# Substitutions in a minibinder against an E. coli adhesin

The target is an *Escherichia coli* adhesin for colonization of the cattle intestine.

Target sequence: MNDVAGNPTSVSRVALVDATPPVVTINPVATDNVINTPEHTQAQIISGTVTGAQAGDIVTVTLNNSDYTTVVDGSGNWSLGVPASVVSGLVDGSYPVSVSVTDRAGNSGSQSLTVTVNTAAPLSALTALRAMM

Starting binder sequence: SNEDEFVKLVVEETYEQLEKLLKKGDSSDKKIIMSLKVSKSAYEKIKEYLKDNPNLELEYEDGILYIIYKKKN

Structure prediction before any mutation:
Amino acid sequence: MNDVAGNPTSVSRVALVDATPPVVTINPVATDNVINTPEHTQAQIISGTVTGAQAGDIVTVTLNNSDYTTVVDGSGNWSLGVPASVVSGLVDGSYPVSVSVTDRAGNSGSQSLTVTVNTAAPLSALTALRAMM
Amino acid sequence: SNEDEFVKLVVEETYEQLEKLLKKGDSSDKKIIMSLKVSKSAYEKIKEYLKDNPNLELEYEDGILYIIYKKKN
Repeated sequence: MNDVAGNPTSVSRVALVDATPPVVTINPVATDNVINTPEHTQAQIISGTVTGAQAGDIVTVTLNNSDYTTVVDGSGNWSLGVPASVVSGLVDGSYPVSVSVTDRAGNSGSQSLTVTVNTAAPLSALTALRAMM
Repeated sequence: SNEDEFVKLVVEETYEQLEKLLKKGDSSDKKIIMSLKVSKSAYEKIKEYLKDNPNLELEYEDGILYIIYKKKN
């Protein structure tokens, strides 16, 4: 039997058990994974790619114990907006950002990075300036 | 088109996330259930698909779409 009808059927997609997990990348947040004072009052984009994913595959991002969802686009990219109100509520500290993707076959891939919020001027710099006066 | 397919996928996932929230009984008054960068054209199409759902609110700012669950009282 040949497929001369030119019918791109969903059967070929449904019949395959694809055990290959998607591979997630995460772009640096705020350029260098540090949210400083100007960035702390802005929405932040968490974004990346997924190799081995299909458009519409679900991306879950965990930040500060909250889960956020986005989807993979037709080019293997994903992006998540974190609103300014959420970003500005993050006190100084380090926050793991965990990203997981589950494809339609149920395979999962994940990646993480750490984002640092640092909005305070160094106190030692202010103390040193006063000492030099 | 690639945009129209992406719009449908975003809408489908929005409904999946909303269904999960309603089933769990998670009871925040408002919660962001999805966000993503989209073109203004894609946002307008997504908005048209979702406009009649009283549990959803959409915000679009600086190329970022926020899809927000809104609890009914």

All structures here are computer models, and every effect on binding is predicted from them rather than measured.

## Trial 1: Q17L + L58V

The binder's Q17, on its first helix, rests against target T69, while its L58, on the second strand, has no lasting contact with the target. The pair is expected to enhance affinity and becomes the running best. L17 still meets T69, and binder M34 shifts its packing from target T70 to V71. Leucine may suit the threonine's methyl group better than a polar amide does, although V58 could also contribute from within the fold.

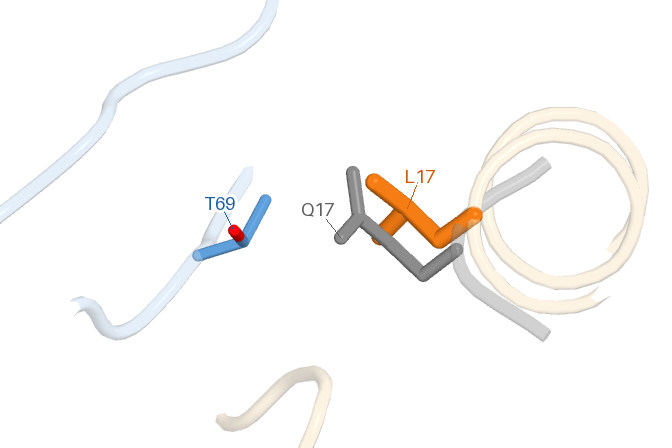
Q17L beside target T69, with the old side chain in gray, the new one in orange and the target's residues in blue. Throughout, dashed lines are the polar contacts of just the one model drawn; the text counts only contacts that most of the models share.

## Trial 2: V10L + Y66F

On the binder's first helix, V10 only grazes target V71; on its third strand, Y66 lies against target G81 and P83. Together these substitutions are expected to reduce affinity, so neither is kept. L10 now packs against V71, F66 retains the tyrosine's partners, and binder M34 regains target T70. These contacts do not explain the loss.

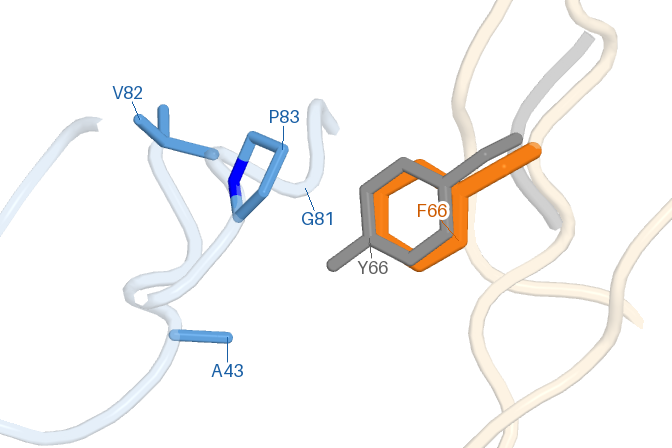
Y66F with target A43, G81, V82 and P83.

## Trial 3: K40E + E57K

Two binder charges are reversed, at K40 on the second helix and E57 on the second strand, neither of which holds a contact with the target. Affinity is expected to stay about the same, and the running best stands. The new side chains also stay clear of the target, and the net charge is unchanged, which probably accounts for the indifference.

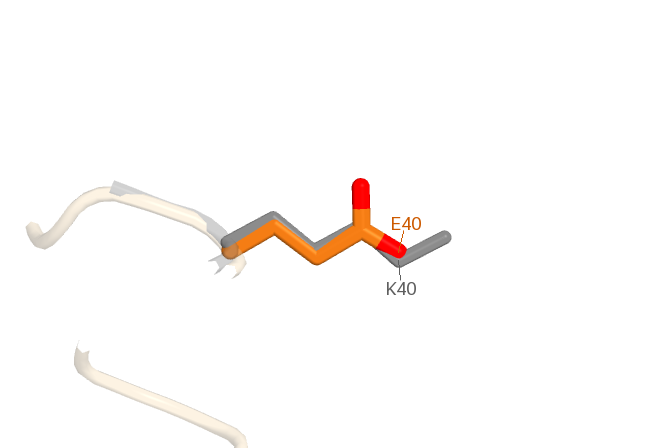
K40E, with no target residue near enough to be drawn.

## Trial 4: L36V

L36, on the binder's first strand, brushes target T70, V71, S79 and G81. Shortening it to valine is expected to reduce affinity, and the leucine stays. V36 brushes only T70 and S79, and neighboring binder K37 stops packing against target I45 and S79. The smaller side chain may support this strand less well where it meets the target.

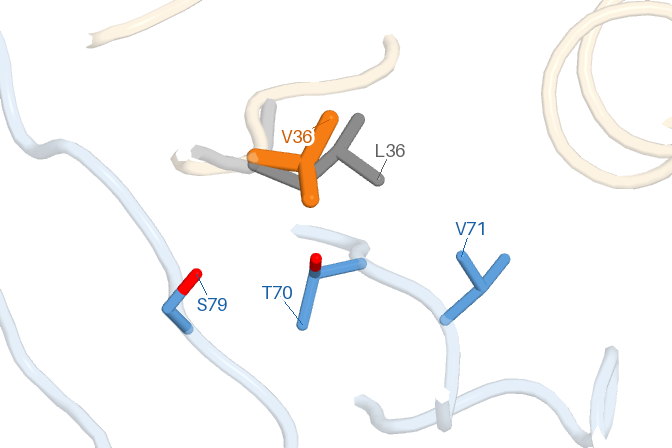
L36V with target T70, V71 and S79.

## Trial 5: L9G + E13R

Both positions are on the binder's first helix, where L9 covers target A55 and G56, and E13 leans on target I58 and V71. The expected result is reduced affinity, and the pair is set aside. G9 loses the leucine's contacts. R13 keeps I58 and V71, hydrogen-bonds to the G56 backbone and forms a salt bridge with target D57, though it approaches the like charge of target R104. Either substitution could be responsible, but glycine both removes packing and tends to destabilize helices.

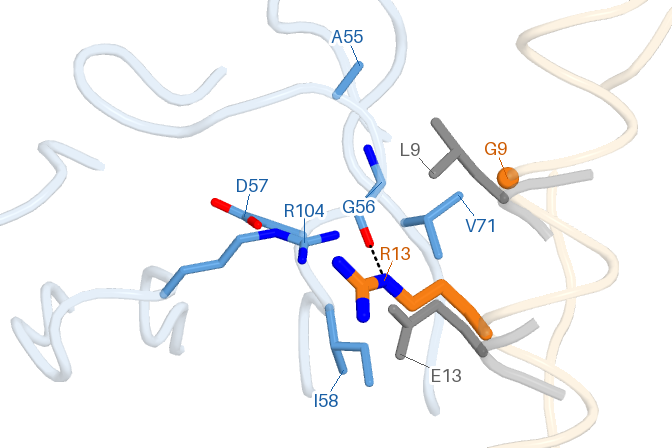
E13R and L9G with target A55, G56, D57, I58, V71 and R104.

## Trial 6: Y66I

The binder's Y66, whose ring lies against target G81 and P83, becomes isoleucine. This is expected to reduce affinity sharply, and tyrosine is retained. The complex can no longer be modelled with confidence. A flat ring is a good partner for proline and the exposed backbone at glycine, and a shorter, branched side chain probably cannot cover that surface.

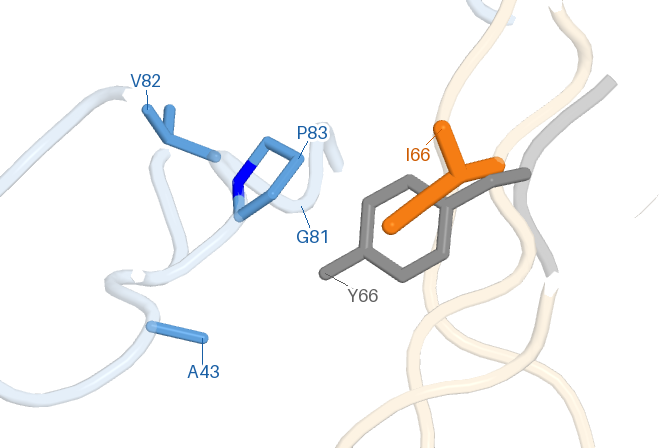
Y66I with target A43, G81, V82 and P83.

## Trial 7: L17M + K37H

Binder L17 touches target T69. Binder K37, on the first strand, packs against target I45 and S79 and makes a backbone hydrogen bond to S79. Affinity is expected to fall with this pair, leaving the running best unchanged. M17 still reaches T69, and H37 keeps I45 and the hydrogen bond but no longer packs against S79. That loss or methionine's greater flexibility might matter; the two cannot be separated here.

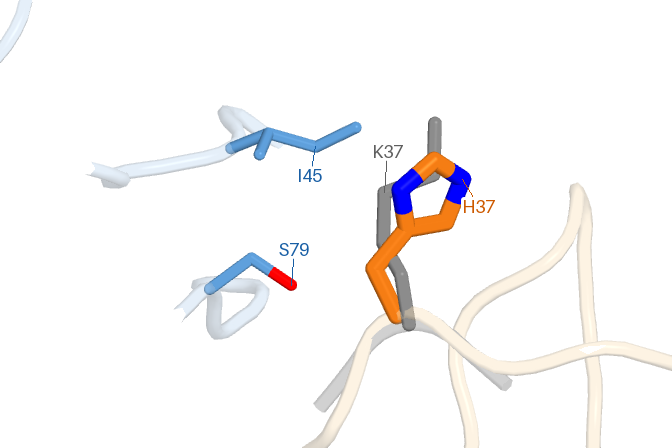
K37H with target I45 and S79.

## Trial 8: E13Y + L36I

The binder's E13 rests on target I58 and V71, and its L36 lightly touches target T70, V71, S79 and G81. A large reduction in affinity is expected, and both substitutions are dropped. No reliable binding arrangement emerges. A rigid ring may fit poorly at position 13, or branching close to the backbone may be awkward at 36, as the valine result also suggests.

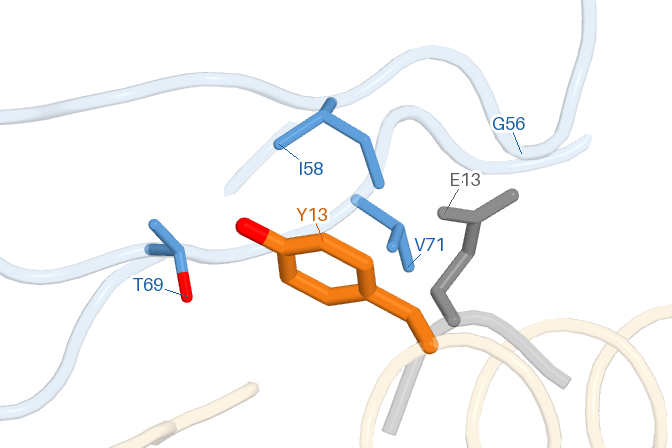
E13Y with target G56, I58, T69 and V71.

## Trial 9: L17T + S35N

Binder L17 packs against target T69, while binder S35 ties the first strand to the target. Its backbone pairs with that of T69, and it also makes a backbone hydrogen bond to T70, hydrogen-bonds to the G81 backbone and sits against G81. The substitutions are expected to reduce affinity greatly and are discarded. The binder's placement becomes uncertain. Asparagine may be too large for the serine's niche, and threonine offers less nonpolar surface than leucine.

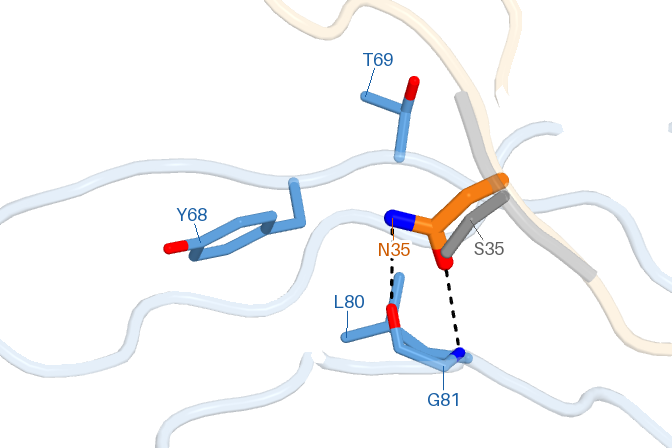
S35N with target Y68, T69, L80 and G81.

## Trial 10: V10F + L17R

Larger side chains replace two on the binder's first helix: V10, which skims target V71, and L17, which contacts target T69. Here the expectation is a steep drop in affinity, so the running best holds. With no dependable model of the complex, the cause is open. Phenylalanine could crowd the helix against the target, or arginine could put a charge where nonpolar packing is preferred.

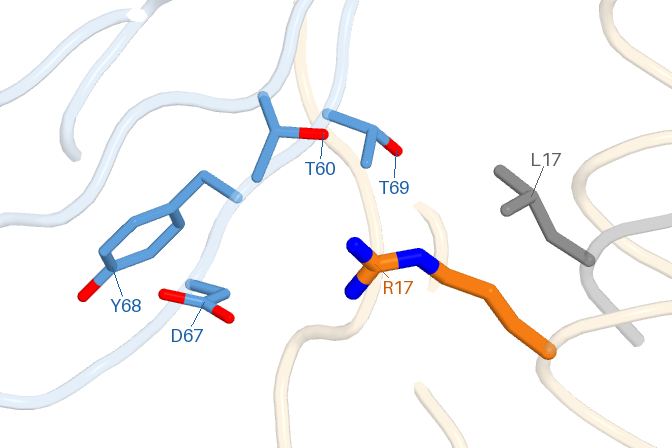
L17R with target T60, D67, Y68 and T69.

## Trial 11: V10M + I33D

Binder V10 has only a glancing contact with target V71, as does I33, on the binder's first strand, with target T69. Replacing both is expected to reduce affinity severely, and neither change is carried forward. The model yields no convincing complex. Aspartate is a poor strand former and costly to bury, so it may unsettle the strand that pairs with the target, though M10 could share the blame.

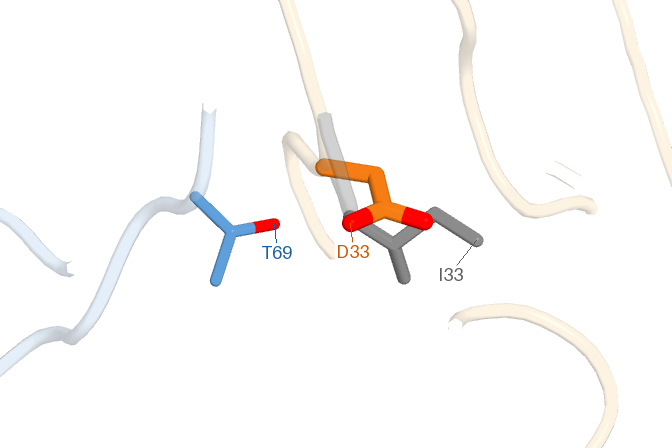
I33D beside target T69.

## Trial 12: S35I + L36Y

These are neighbors on the binder's first strand. S35 hydrogen-bonds with target T69, T70 and G81, and L36 lies at the edge of contact with target T70, V71, S79 and G81. Much lower affinity is expected, and the original residues stay. Again the binder has no well-defined position. Isoleucine removes the serine hydroxyl, and both replacements add bulk, which plausibly holds the two backbones apart.

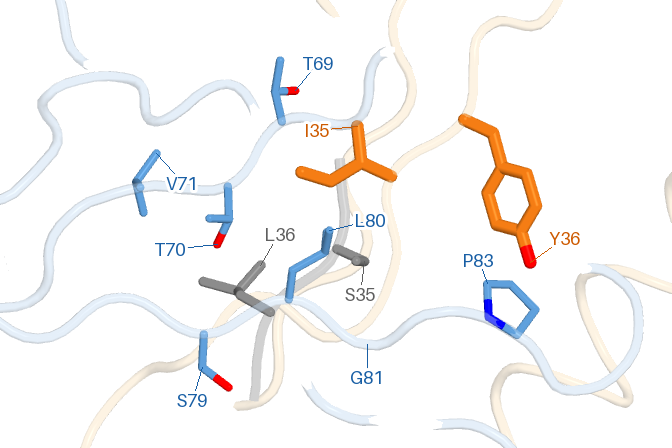
S35I and L36Y with target T69, T70, V71, S79, L80, G81 and P83.

## Trial 13: L17I + Y66F

The binder's L17 sits on target T69, and its Y66 on target G81 and P83. These conservative substitutions are expected to reduce affinity and are not adopted. I17 keeps T69, while F66 keeps both partners and adds target V82, so lost packing is not the explanation. Both pairs containing Y66F have fared worse, hinting that the hydroxyl is useful, but neither isolates it.

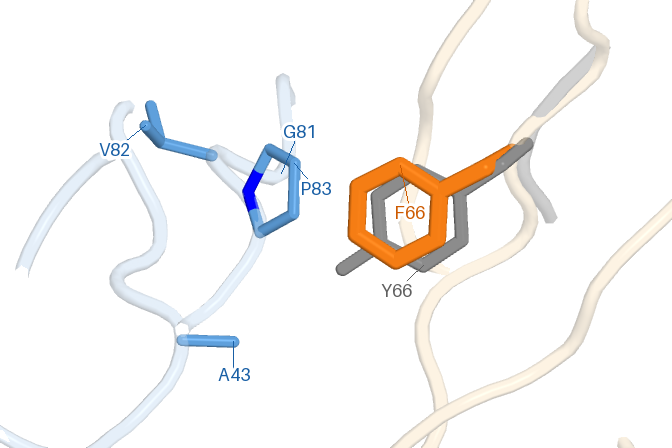
Y66F with target A43, G81, V82 and P83.

## Trial 14: I46A + I68K

Neither I46, on the binder's second helix, nor I68, on its third strand, makes a sustained contact with the target. Exchanging them is expected to enhance affinity, and this design becomes the running best. A46 and K68 make no such contact either. Binder M34 picks up target T70, and binder K37 gives up its packing against target I45 and S79. Both shifts also accompanied L36V, so they do not explain the gain, which may arise within the binder's own fold.

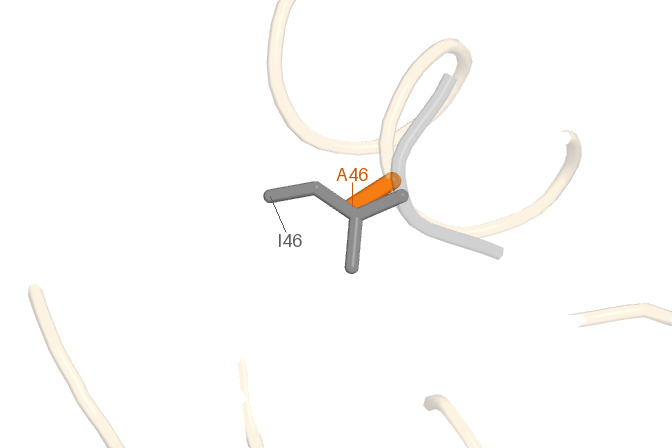
I46A, with no target residue close enough to be shown.

## Trial 15: F6R + S35M

F6, early in the binder's first helix, packs against target V71 and D73, and binder S35 makes its hydrogen bonds with target T69, T70 and G81. This combination is expected to reduce affinity drastically and is left behind. No trustworthy interface is modelled. Arginine could in principle pair with D73, but it sacrifices the ring over V71, and methionine is probably too long for the serine's place.

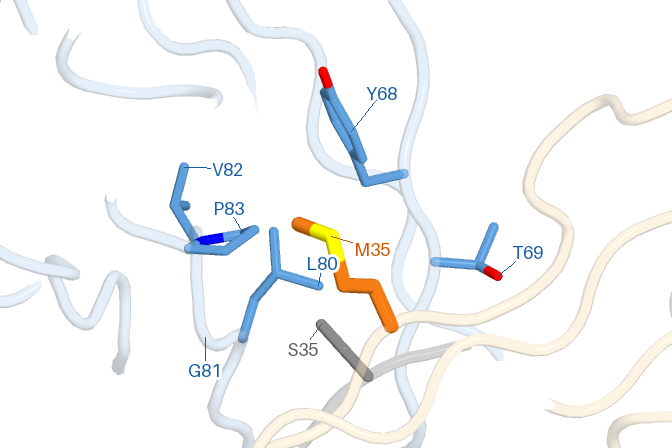
S35M with target Y68, T69, L80, G81, V82 and P83.

## Trial 16: E13F

The binder's E13, in contact with target I58 and V71, becomes phenylalanine. A large loss of affinity is expected, so the running best is unchanged. F13 touches I58 but not V71, and binder M34 loses target T70. Although both of the glutamate's partners are hydrophobic, a rigid ring apparently cannot lie across them as a flexible chain does, which also fits the result with tyrosine.

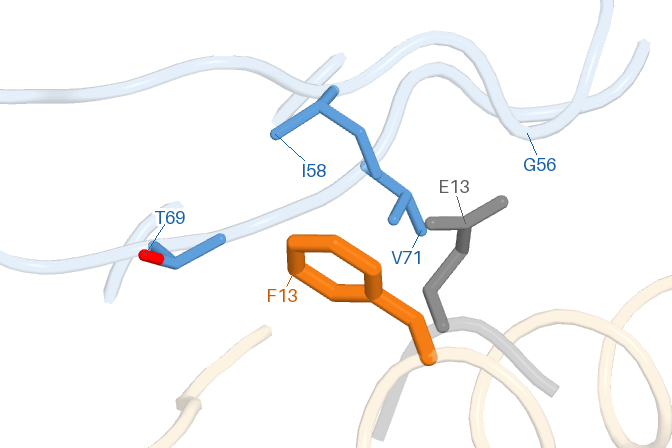
E13F with target G56, I58, T69 and V71.

## Trial 17: F6M

Methionine replaces the binder's F6, whose ring rests on target V71 and D73. On its own, this substitution is expected to reduce affinity markedly, and phenylalanine stays. M6 reaches the same two residues, so the identity of the partners does not explain the drop. The broad, rigid ring probably covers them more fully than a thin, mobile chain.

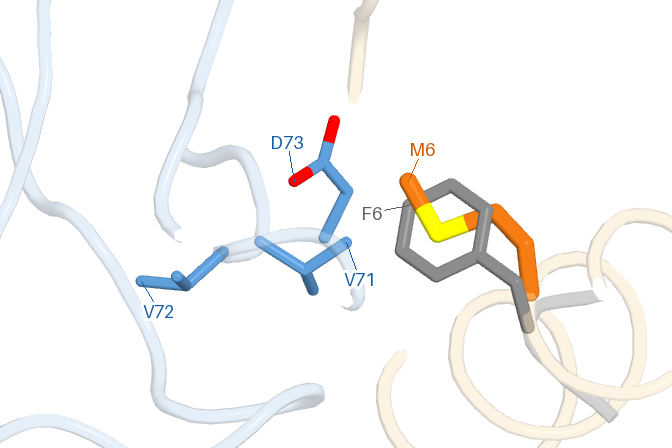
F6M with target V71, V72 and D73.

## Trial 18: E13R

Binder E13, lying across target I58 and V71, is changed to arginine, this time with L9 in place. The substitution is expected to enhance affinity and joins the running best. R13 keeps both partners, packs against target G56 and hydrogen-bonds to its backbone, while binder L17 gains target I58. Arginine's long stem seems to preserve the packing while its tip donates a hydrogen bond that glutamate cannot, outweighing any repulsion from target R104. This points to L9G as the likely liability in trial 5.

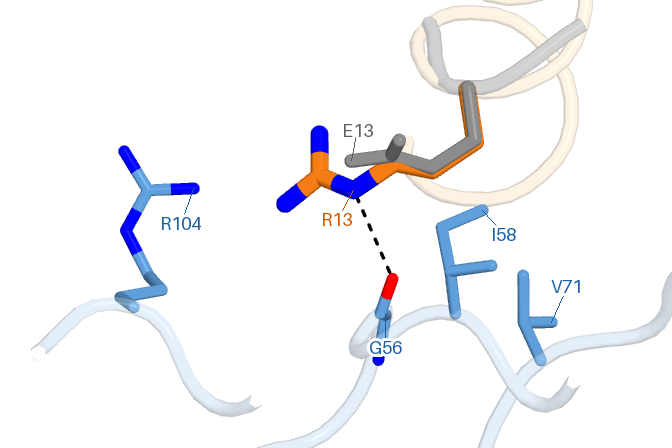
E13R with target G56, I58, V71 and R104.

## What this target wants from a binder

The best design overall carries E13R + Q17L + I46A + L58V + I68K. Its interface is modelled with confidence, and its affinity is expected to be far higher than that of the starting binder.

Final binder sequence: SNEDEFVKLVVERTYELLEKLLKKGDSSDKKIIMSLKVSKSAYEKAKEYLKDNPNLEVEYEDGILYIKYKKKN

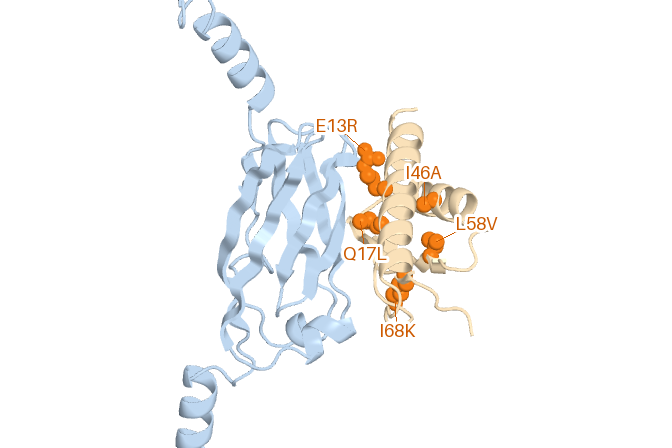
The final complex, with the target in pale blue, the binder in pale orange and the side chains that differ from the start as orange spheres.

The predictions favor a binder that lays a helix and a strand against the target. On the helix, they favor an aromatic ring at position 6 over target V71 and D73, leucine at 9 over target A55 and G56, and leucine at 17 against target I58 and T69. Position 13 does best with arginine, which spans target I58 and V71 and hydrogen-bonds to the G56 backbone.

On the binder's first strand, M34 covers target T69, T70 and V71, a small hydroxyl-bearing S35 sits where the backbones pair, and K37 makes a backbone hydrogen bond to target S79. Leucine is preferred at 36. Around this strand, binder I64 meets target I45 and G81, while binder I32 and the ring of Y66 pack against target P83.

The clearest things to avoid in the binder are losing the ring at 6 or 66, adding one at 13, and shortening 36 to valine. Glycine at 9, aspartate at 33 and larger residues at 10 or 35 also look unfavorable, though these were tried only in pairs.